# An antibody Fv against a Lactobacillus rhodanese domain-containing protein

The target was a rhodanese domain-containing protein from Lactobacillus.

Target sequence: MHKISTKTLKKILLDNPNIHLIDVRTPIEFAFGHVPESINFPVEEINQFNFPKDDKYYFICHAGSRAKHACNQLQKRGYTNITHVTDGFSSWNGEVESGF

Starting design, with VH and VL each numbered sequentially: VH: EVQLQESGPSLVKPSQTLSLTCSVTGDSEDSDDLSWIRKFPGNKLEYMGYINFRGIVDYHPSLKSRISITRDTSKNQHYLQLSSVTTEDTATYYCANSDGVYWGEGTLVTVSA VL: DIVLTQSPATLSVTPGDSVSLSCRASQSVDRSLHWYQQKSHESPRLLIKYAKILNSGIPSRFSGSGSGTDFTLSINSVETEDFGMYFCQQLNSFPLTFGGGTKLEIK

Folding the sequences together gives this model.
């Protein structure tokens, strides 16, 4: 499992806006602001995450703990290219999109 | 683990402003977003509004002209103000966290002349 | 606003019966539907998250099903402590809304 900060995530998004960024916060938290182009997938539902295992995924939550849990669960299920955004949306200073 | 507790007056006169405090204690591991919900006589629940960790609010449209939700992060407290109350605002008032896992005990507020 | 219609309004049962409570949304809420129990003089207790996920500490006799507009809370073999009010809540769009509730009472 790779680890990055939101500062590094912002740079990555400038170079490649089509990354798979998964926001594991609640729908309400997500609706009040999220990284543009991110997908809301609440951590409680992570067992139903069935996206292709050979793709690269980035996981973000509020402060890092929920995303770490999601990453650990997916690694146990054979996902090999998982990146944890360790400081979370609370530290994000880039563009923000709203809505569910 | 988070604990929430509502406090404020239990009796308010019509036309006055209802003011409640939600005190948050315990381990605040993720966001400290908060909802206010009330339960009317007759068991009807109403979501009143929400404030996120950055102070951005959303209010139920029926309350927008009378409601204010604010927070003091240094005290771990959230505040509800509801102006121009009528007897129809008599309810038990709750605060709850963002996913509804933690609720306060609730406080009954009676609006009566 | 998304209207959540719960049925029946009242359900009278004997302990040991199995029951199903319905919540119908006026438009799709996908899986963003929670179920709460509220007993007299208590705060709401979260039973089911996101239509189907049992909240920590909730007995396995409770289960949830559905997605979109039609949702069901099932209680397998009702126990005496299960009597009270049951509410659904949607978390798909603002304003967040609750259903009108189902009262589960002893026959």
């Amino acid at each position: 499992m790779h680890k990055i900060s939101t500062k590094t995530l912002k740079k990555i998004l400038l170079d490649n806006p089509n990354i798979h960024l998964i926001d594991v916060r609640t729908p309400i938290e997500f609706a009040f602001g999220h990284v543009p182009e991110s997908i809301n997938f609440p951590v409680e539902e992570i067992n139903q995450f069935n996206f292709p295992k050979d793709d690269k995924y980035y996981f973000i939550c509020h402060a890092g703990s929920r995303a770490k849990h999601a990453c650990n669960q997916l690694q146990k299920r054979g996902y090999t290219n998982i990146t944890h955004v360790t400081d979370g949306f609370s530290s994000w200073n880039g563009e923000v999109e709203s809505g569910f | 683990e988070v604990q929430l507790q509502e406090s404020g007056p239990s009796l308010v006169k019509p036309s006055q402003t209802l003011s409640l405090t939600c005190s948050v204690t315990g381990d605040s591991e993720d966001s400290d977003d908060l909802s206010w919900i009330r339960k009317f006589p007759g068991n009807k629940l109403e979501y009143m509004g929400y404030i996120n960790f950055r102070g951005i609010v959303d209010y139920h449209p029926s309350l927008k002209s009378r409601i204010s939700i604010t927070r003091d992060t240094s005290k771990n407290q959230h505040y509800l103000q509801l102006s121009s109350v009528t007897t129809e605002d008599t309810a038990t008032y709750y605060c709850a966290n963002s996913d509804g896992v933690y609720w306060g005990e609730g406080t009954l507020v009676t609006v009566s002349a | 606003d998304i209207v959540l219609t719960q049925s029946p309004a009242t359900l009278s049962v004997t302990p040991g019966d199995s029951v199903s409570l319905s919540c119908r949304a006026s438009q799709s809420v996908d899986r963003s539907l929670h179920w709460y129990q509220q007993k007299s003089h208590e705060s709401p207790r979260l039973l089911i998250k996101y239509a189907k996920i049992l909240n920590s500490g909730i007995p396995s006799r409770f289960s949830g099903s559905g997605s979109g507009t039609d949702f069901t809370l099932s209680i397998n073999s009702v126990e005496t402590e299960d009597f009270g009010m049951y509410f659904c809540q949607q978390l798909n769009s603002f304003p967040l809304t609750f259903g009108g509730g189902t009262k589960l009472e002893i026959k």

All structures and outcomes described here were computed, and none was tested in the laboratory.

## CDR-L3 and CDR-H1

The first candidate carried VL p.Phe94Asp, replacing a CDR-L3 ring that lay against target Ile28, Ala31, Phe32 and Phe100. Predicted affinity fell sharply, and the mutation was discarded. The binder could no longer be placed reliably on the target, probably because a carboxylate is costly to bury among nonpolar side chains.

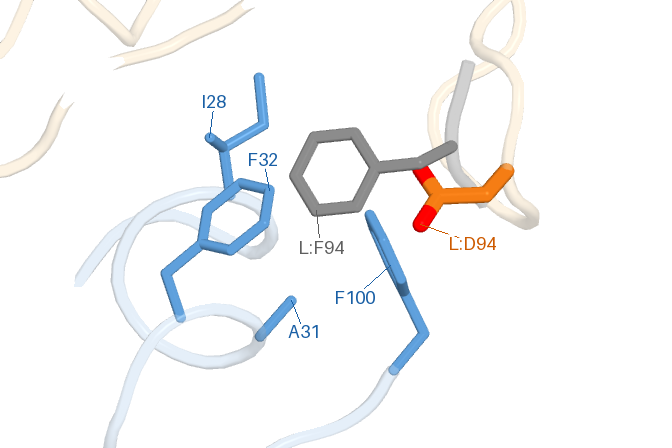
VL p.Phe94Asp, with the old side chain in gray, the new one in orange, and target Ile28, Ala31, Phe32 and Phe100 in blue. The close-ups each come from a single predicted structure, whose polar contacts are dashed; some don't hold up in repeat predictions, and the text doesn't count them.

The next candidate combined VH p.Asp33Ser + VL p.Ser93Gln + VL p.Phe94Leu. VH Asp33 had sat near the like charge of target Glu29, VL Ser93 had grazed target Phe100, and VL Phe94 had covered the nonpolar patch. Predicted affinity was lower than for the starting design. VH Ser33 made no lasting contact, VL Gln93 stayed peripheral, and VL Leu94 reached only target Phe32 and Phe100. VL Leu91 also left target Ile28, so thinner packing may have outweighed any relief of repulsion.

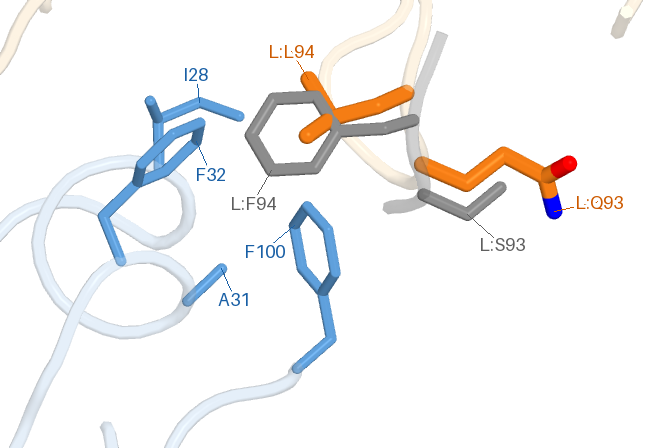
VL p.Phe94Leu + VL p.Ser93Gln beside target Ile28, Ala31, Phe32 and Phe100.

In CDR-H1, VH p.Asp30Tyr replaced an aspartate that formed a salt bridge with target Arg66. Predicted affinity rose, making this the best design so far. The tyrosine rested against the same arginine. VH Ser31 lost its contacts, but VH Glu29 gained hydrogen bonds to the backbone of target Ala63 and Gly64. Aromatic rings pack well against arginine, and this packing, with the rearranged loop contacts, apparently outweighed the salt bridge.

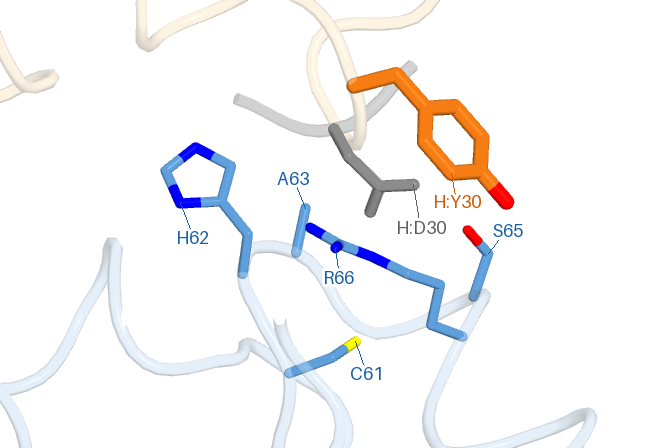
VH p.Asp30Tyr with target Cys61, His62, Ala63, Ser65 and Arg66.

## CDR-H2 and the VL loops

On that background came VH p.Arg54Tyr + VL p.Tyr50Trp + VL p.Leu91Val. The arginine had hydrogen-bonded to the backbone of target Phe89 and Trp92, the tyrosine had touched target Pro27 and Glu44, and the leucine had met target Ile28. The set was expected to hurt binding badly and was dropped. All the replacements still made contact, although VH Tyr54 lacked the hydrogen bond to target Phe89. That loss may have contributed, but the contacts did not explain so large a fall.

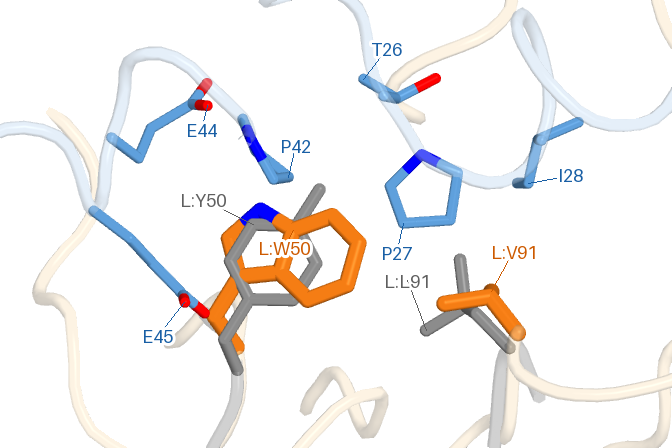
VL p.Tyr50Trp + VL p.Leu91Val with target Thr26, Pro27, Ile28, Pro42, Glu44 and Glu45.

Another candidate carried VH p.Tyr30Asp + VH p.Phe53His + VL p.Leu91Met. The tyrosine had leaned on target Arg66, the phenylalanine on target His62, Phe89 and Ser90, and the leucine on target Ile28. Predicted affinity was much lower. VH Asp30 regained its salt bridge and VL Met91 kept the leucine's contact, but VH Glu29 lost hydrogen bonds and VH His53 missed target Ser90. Undoing the earlier gain probably accounted for part of the cost.

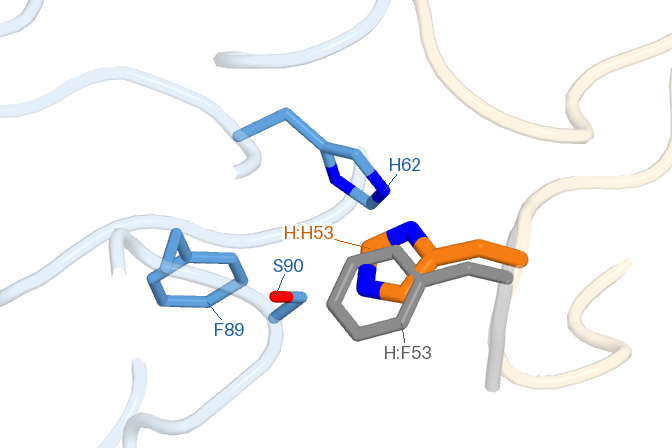
VH p.Phe53His beside target His62, Phe89 and Ser90.

Next came VH p.Ile56Leu + VL p.Asn92Arg + VL p.Phe94Leu. The isoleucine had touched target Phe32, the asparagine had brushed target Phe100, and the phenylalanine had covered target Ile28, Phe32 and Phe100. Predicted affinity was higher, and all three mutations were carried forward. The new side chains kept the same partners, while VH Ser98 gained contact with target Glu29 and VL Leu91 left target Ile28. These shifts offered no clear explanation. VL Leu94 had now appeared in both a gain and a loss, leaving its own effect unresolved.

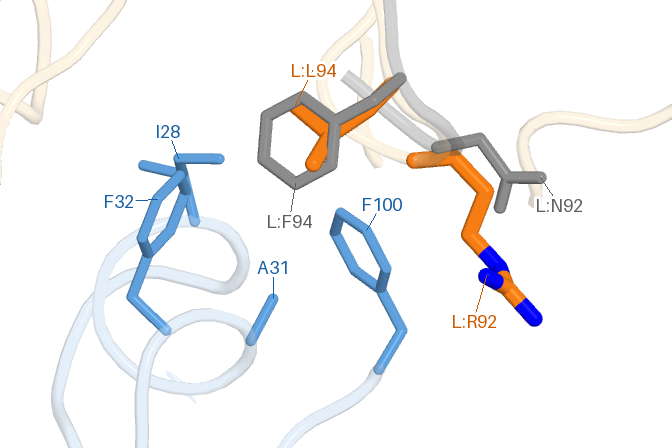
VL p.Phe94Leu + VL p.Asn92Arg near target Ile28, Ala31, Phe32 and Phe100.

The pair VL p.Ser32Ile + VL p.Leu91Ile changed residues that had only skimmed target Pro27 and, for the leucine, target Phe100. Predicted affinity rose, and this candidate became the best design so far. VL Ile32 now packed against target Pro27, and VL Ile91 against target Ile28. The branched, nonpolar side chains probably fitted this hydrophobic stretch of helix more closely, though their contributions could not be separated.

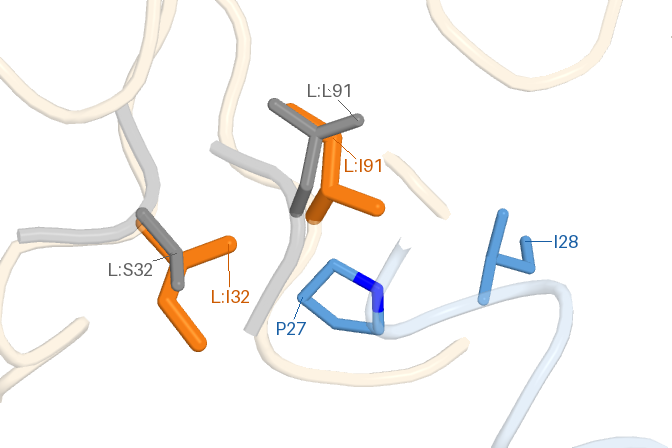
VL p.Leu91Ile + VL p.Ser32Ile with target Pro27 and Ile28.

## Around target Glu44, Glu45 and the Cys61 to Arg66 segment

In CDR-H3, VH p.Ser98Asn + VH p.Asp99Leu replaced a serine touching target Glu29 and an aspartate close to the like charge of target Glu44. Together they lowered predicted affinity and were not kept. VH Asn98 hydrogen-bonded to target Glu29 and VH Leu99 met target Thr26, but VL Lys49 lost its salt bridge to target Glu44. The new contacts may have been worth less than that charge pair.

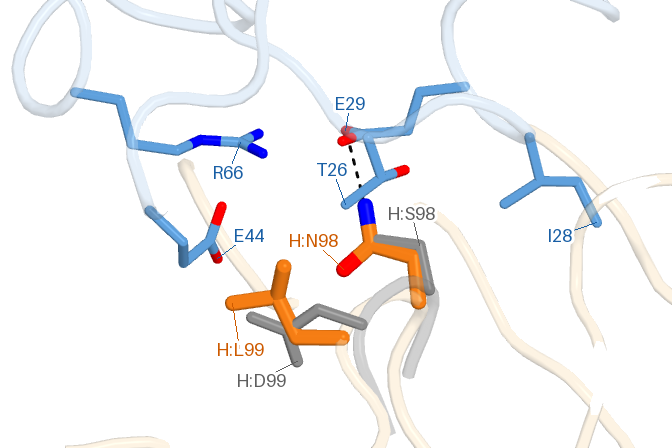
VH p.Ser98Asn + VH p.Asp99Leu among target Thr26, Ile28, Glu29, Glu44 and Arg66.

The single mutation VL p.Tyr50Asp replaced a CDR-L2 ring spanning target Pro27, Pro42, Glu44 and Glu45. A large fall in predicted affinity followed. The aspartate retained none of that packing and sat near target Glu45, so lost surface contact and charge repulsion probably acted together.

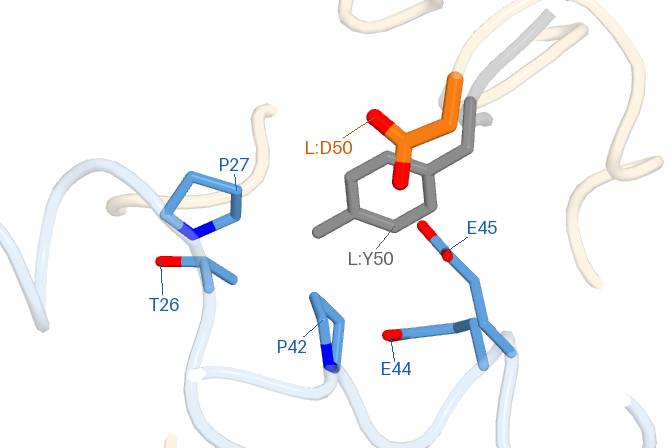
VL p.Tyr50Asp facing target Thr26, Pro27, Pro42, Glu44 and Glu45.

The following candidate was VH p.Glu29Gly + VL p.Leu96Ser. The glutamate had nestled into the target segment from Cys61 to Arg66, hydrogen-bonding to its backbone and pairing with the arginine's charge. The leucine had touched target Ile28. Predicted affinity was far below that of the best design so far. Neither small replacement held on to the target, and VH Asp32 lost target His62. Removing the glutamate's network was a plausible cause, though the lost nonpolar contact could also have mattered.

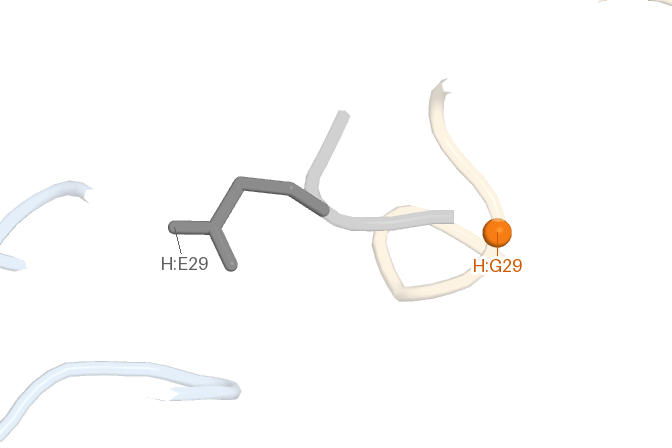
VH p.Glu29Gly, with the old binder laid onto the new pose and no target residue near enough to draw.

In VH p.Phe53Tyr + VL p.Tyr50Asp + VL p.Ser93Asp, the outgoing phenylalanine had met target His62, Phe89 and Ser90. The tyrosine had covered the target's proline and glutamate patch, and the serine had grazed target Phe100. Predicted affinity fell steeply. VH Tyr53 and VL Asp93 kept their predecessors' partners, while VL Asp50 pressed against the like charge of target Glu45 and VH Glu29 lost part of its network. Given its effect alone, VL p.Tyr50Asp probably explained much of the fall.

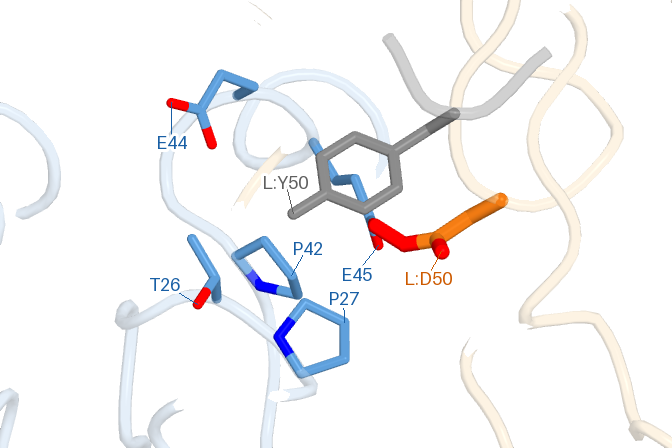
VL p.Tyr50Asp in the combined candidate, with target Thr26, Pro27, Pro42, Glu44 and Glu45.

Back in CDR-H1, VH p.Asp32Gly removed a side chain that touched and hydrogen-bonded to target His62. Predicted affinity was essentially unchanged, and the aspartate was retained. The glycine scarcely reached the histidine, while VH Glu29 traded a hydrogen bond to the backbone of target Arg66 for one to target Ser65. The aspartate's bond apparently added little, perhaps because water could substitute for it.

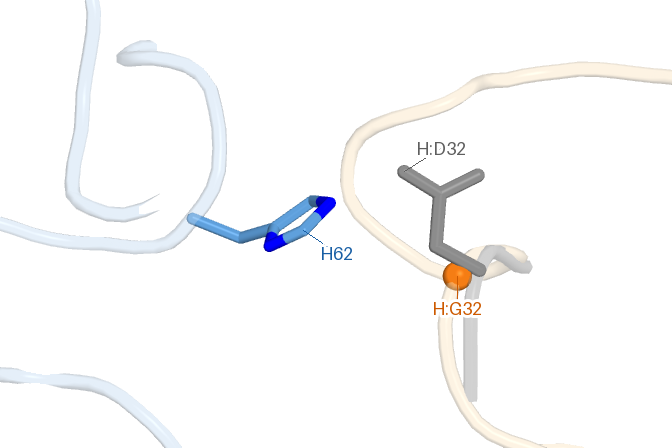
VH p.Asp32Gly next to target His62.

## The target helix from Pro27 to Phe32 and its surroundings

The candidate VH p.Asp32Thr + VH p.Val57Leu + VL p.Leu94His altered that same partner of target His62, a valine at the edge of target Phe32, and a leucine lying against target Phe32 and Phe100. The combination was expected to hurt binding. VH Thr32 preserved the hydrogen bond and VH Leu57 remained marginal, but VL His94 touched only target Phe100. As with aspartate earlier, a more polar residue at VL 94 may have suited the patch poorly, although histidine was not tested alone.

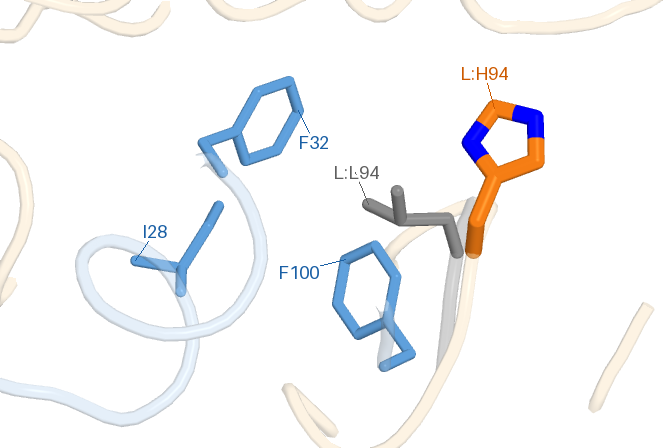
VL p.Leu94His with target Ile28, Phe32 and Phe100.

With VL p.Leu54Arg + VL p.Arg92Asn, the changes fell on a leucine without stable target contact and an arginine that brushed target Phe100. Predicted affinity held about level, and neither was adopted. VL Arg54 made no lasting contact either, and VL Asn92 remained at the fringe. This suggested that VL Arg92 had contributed little to the earlier gain.

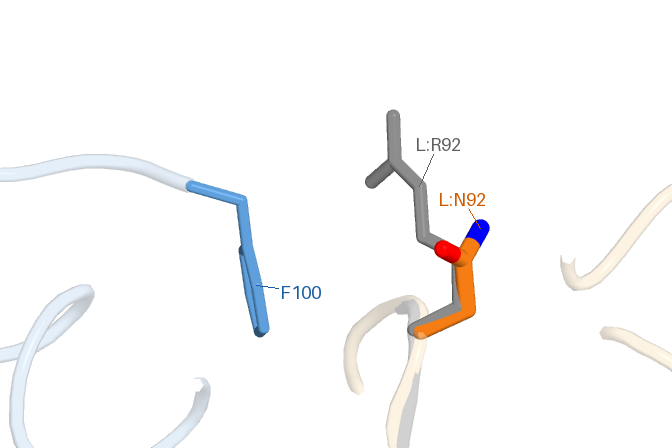
VL p.Arg92Asn beside target Phe100.

The mutation VH p.Ser98Ala took the hydroxyl from a CDR-H3 residue resting on target Glu29. It made no clear difference to predicted affinity, so the serine stayed. Alanine made the same contact, implying that the hydroxyl was dispensable.

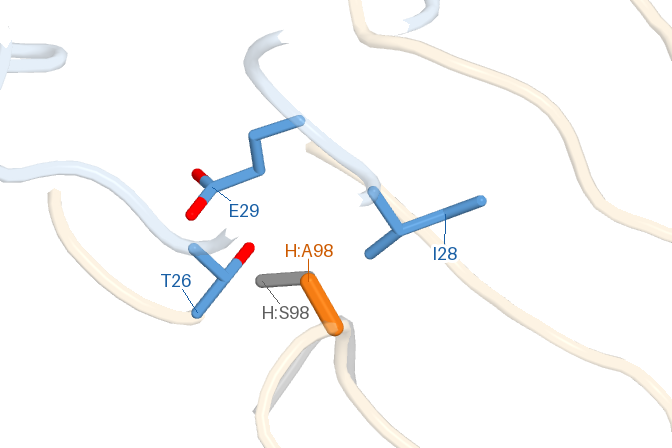
VH p.Ser98Ala near target Thr26, Ile28 and Glu29.

Another combination was VH p.Tyr50Arg + VH p.Asn52Gln + VL p.Ile32Lys. The tyrosine had lain against target Ile28 and Phe32, the asparagine had touched target Phe32 and bonded to its backbone, and the isoleucine had covered target Pro27. Predicted affinity was far lower. No dependable binding arrangement emerged, so new contacts could not be assigned. Placing long, positively charged side chains against a nonpolar surface was a likely cause.

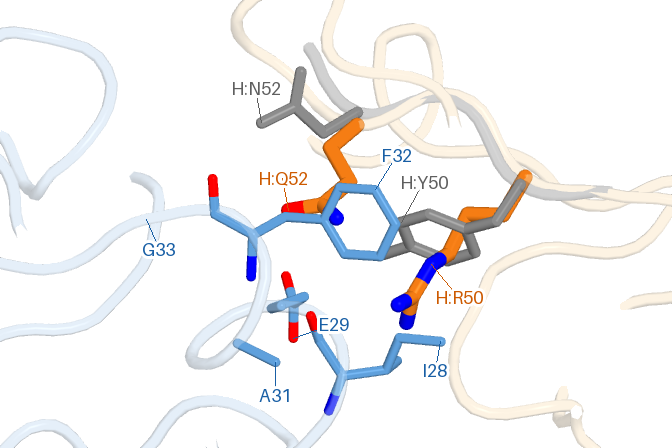
VH p.Tyr50Arg + VH p.Asn52Gln laid onto the earlier design's pose, with target Ile28, Glu29, Ala31, Phe32 and Gly33.

The set VH p.Glu29Leu + VH p.Tyr50Leu + VH p.Asp58Arg replaced the glutamate bound along target Cys61 to Arg66, the tyrosine on target Ile28 and Phe32, and an aspartate also on target Phe32. It cut predicted affinity severely. VH Leu50 and VH Arg58 retained the packing partners, and the arginine added a hydrogen bond to target Ser98. VH Leu29, however, found no stable contact, and VH Asp32 lost target His62. The resemblance to the VH Gly29 candidate pointed to the missing glutamate, though neither candidate isolated it.

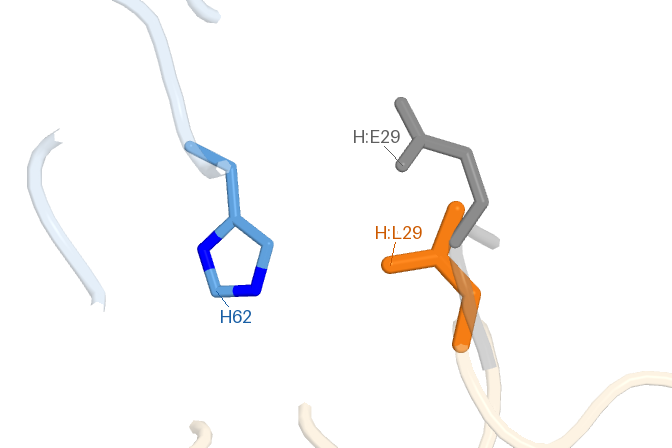
VH p.Glu29Leu and target His62, with the old binder laid onto the new pose.

A further candidate carried VH p.Phe53Tyr + VH p.Asp58Leu + VH p.Asp99Ile. The phenylalanine had contacted target His62, Phe89 and Ser90, VH Asp58 had touched target Phe32, and VH Asp99 had sat near target Glu44. Predicted affinity fell a long way, and the set was rejected. The modelled complex was too uncertain to reveal new contacts or a cause. As with leucine earlier, a nonpolar residue at VH 99 accompanied a loss despite removing an apparent repulsion.

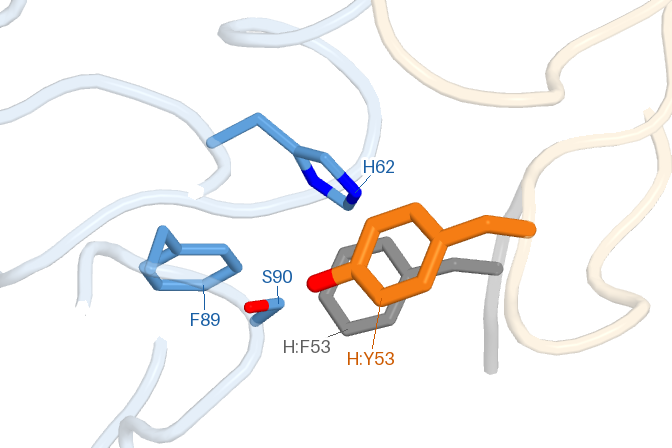
VH p.Phe53Tyr with target His62, Phe89 and Ser90.

## The interface as a whole

The best design overall carried VH p.Asp30Tyr + VH p.Ile56Leu + VL p.Ser32Ile + VL p.Leu91Ile + VL p.Asn92Arg + VL p.Phe94Leu. Its predicted affinity was far higher than that of the starting design, and its interface was modelled with confidence.

Final design: VH: EVQLQESGPSLVKPSQTLSLTCSVTGDSEYSDDLSWIRKFPGNKLEYMGYINFRGLVDYHPSLKSRISITRDTSKNQHYLQLSSVTTEDTATYYCANSDGVYWGEGTLVTVSA VL: DIVLTQSPATLSVTPGDSVSLSCRASQSVDRILHWYQQKSHESPRLLIKYAKILNSGIPSRFSGSGSGTDFTLSINSVETEDFGMYFCQQIRSLPLTFGGGTKLEIK

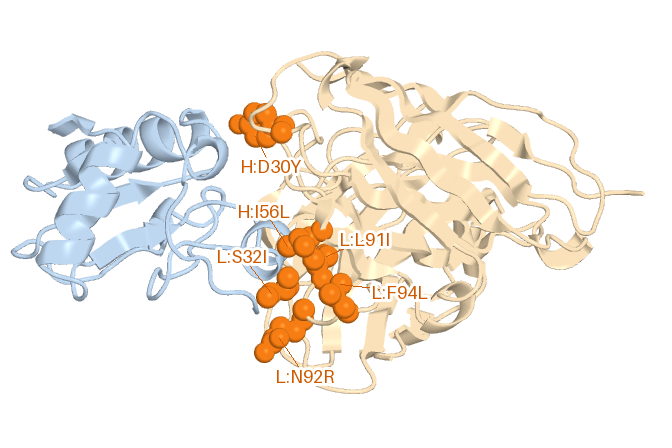
The final complex, with the target in pale blue, the binder in pale orange, and side chains that differ from the start as orange spheres.

The predictions favored nonpolar cover for target Pro27, Ile28, Phe32 and Phe100. This came from isoleucines at VL 32 and 91, leucine or phenylalanine at VL 94, and VL Leu96, VH Tyr50 and VH Leu56. Near target Glu44 and Glu45, they favored tyrosine at VL 50, with VL Lys49 and VL Arg31 supplying opposite charges.

Along target Cys61 to Arg66, the preferred arrangement was tyrosine at VH 30 beside a hydrogen-bonding glutamate at VH 29. VH Phe53 provided a ring against target His62 and Phe89, and VH Arg54 bonded to the nearby backbone. Every candidate that changed VH 29, 53 or 54 had much lower predicted affinity, though always with other mutations present. VH 32 tolerated glycine, and VH 98 tolerated alanine.

The predictions argued most directly against aspartate at VL 50 or VL 94. Less directly, they disfavored other charged or polar replacements on the hydrophobic patch, loss of the VH Glu29 network, and bulky nonpolar residues at VH 99.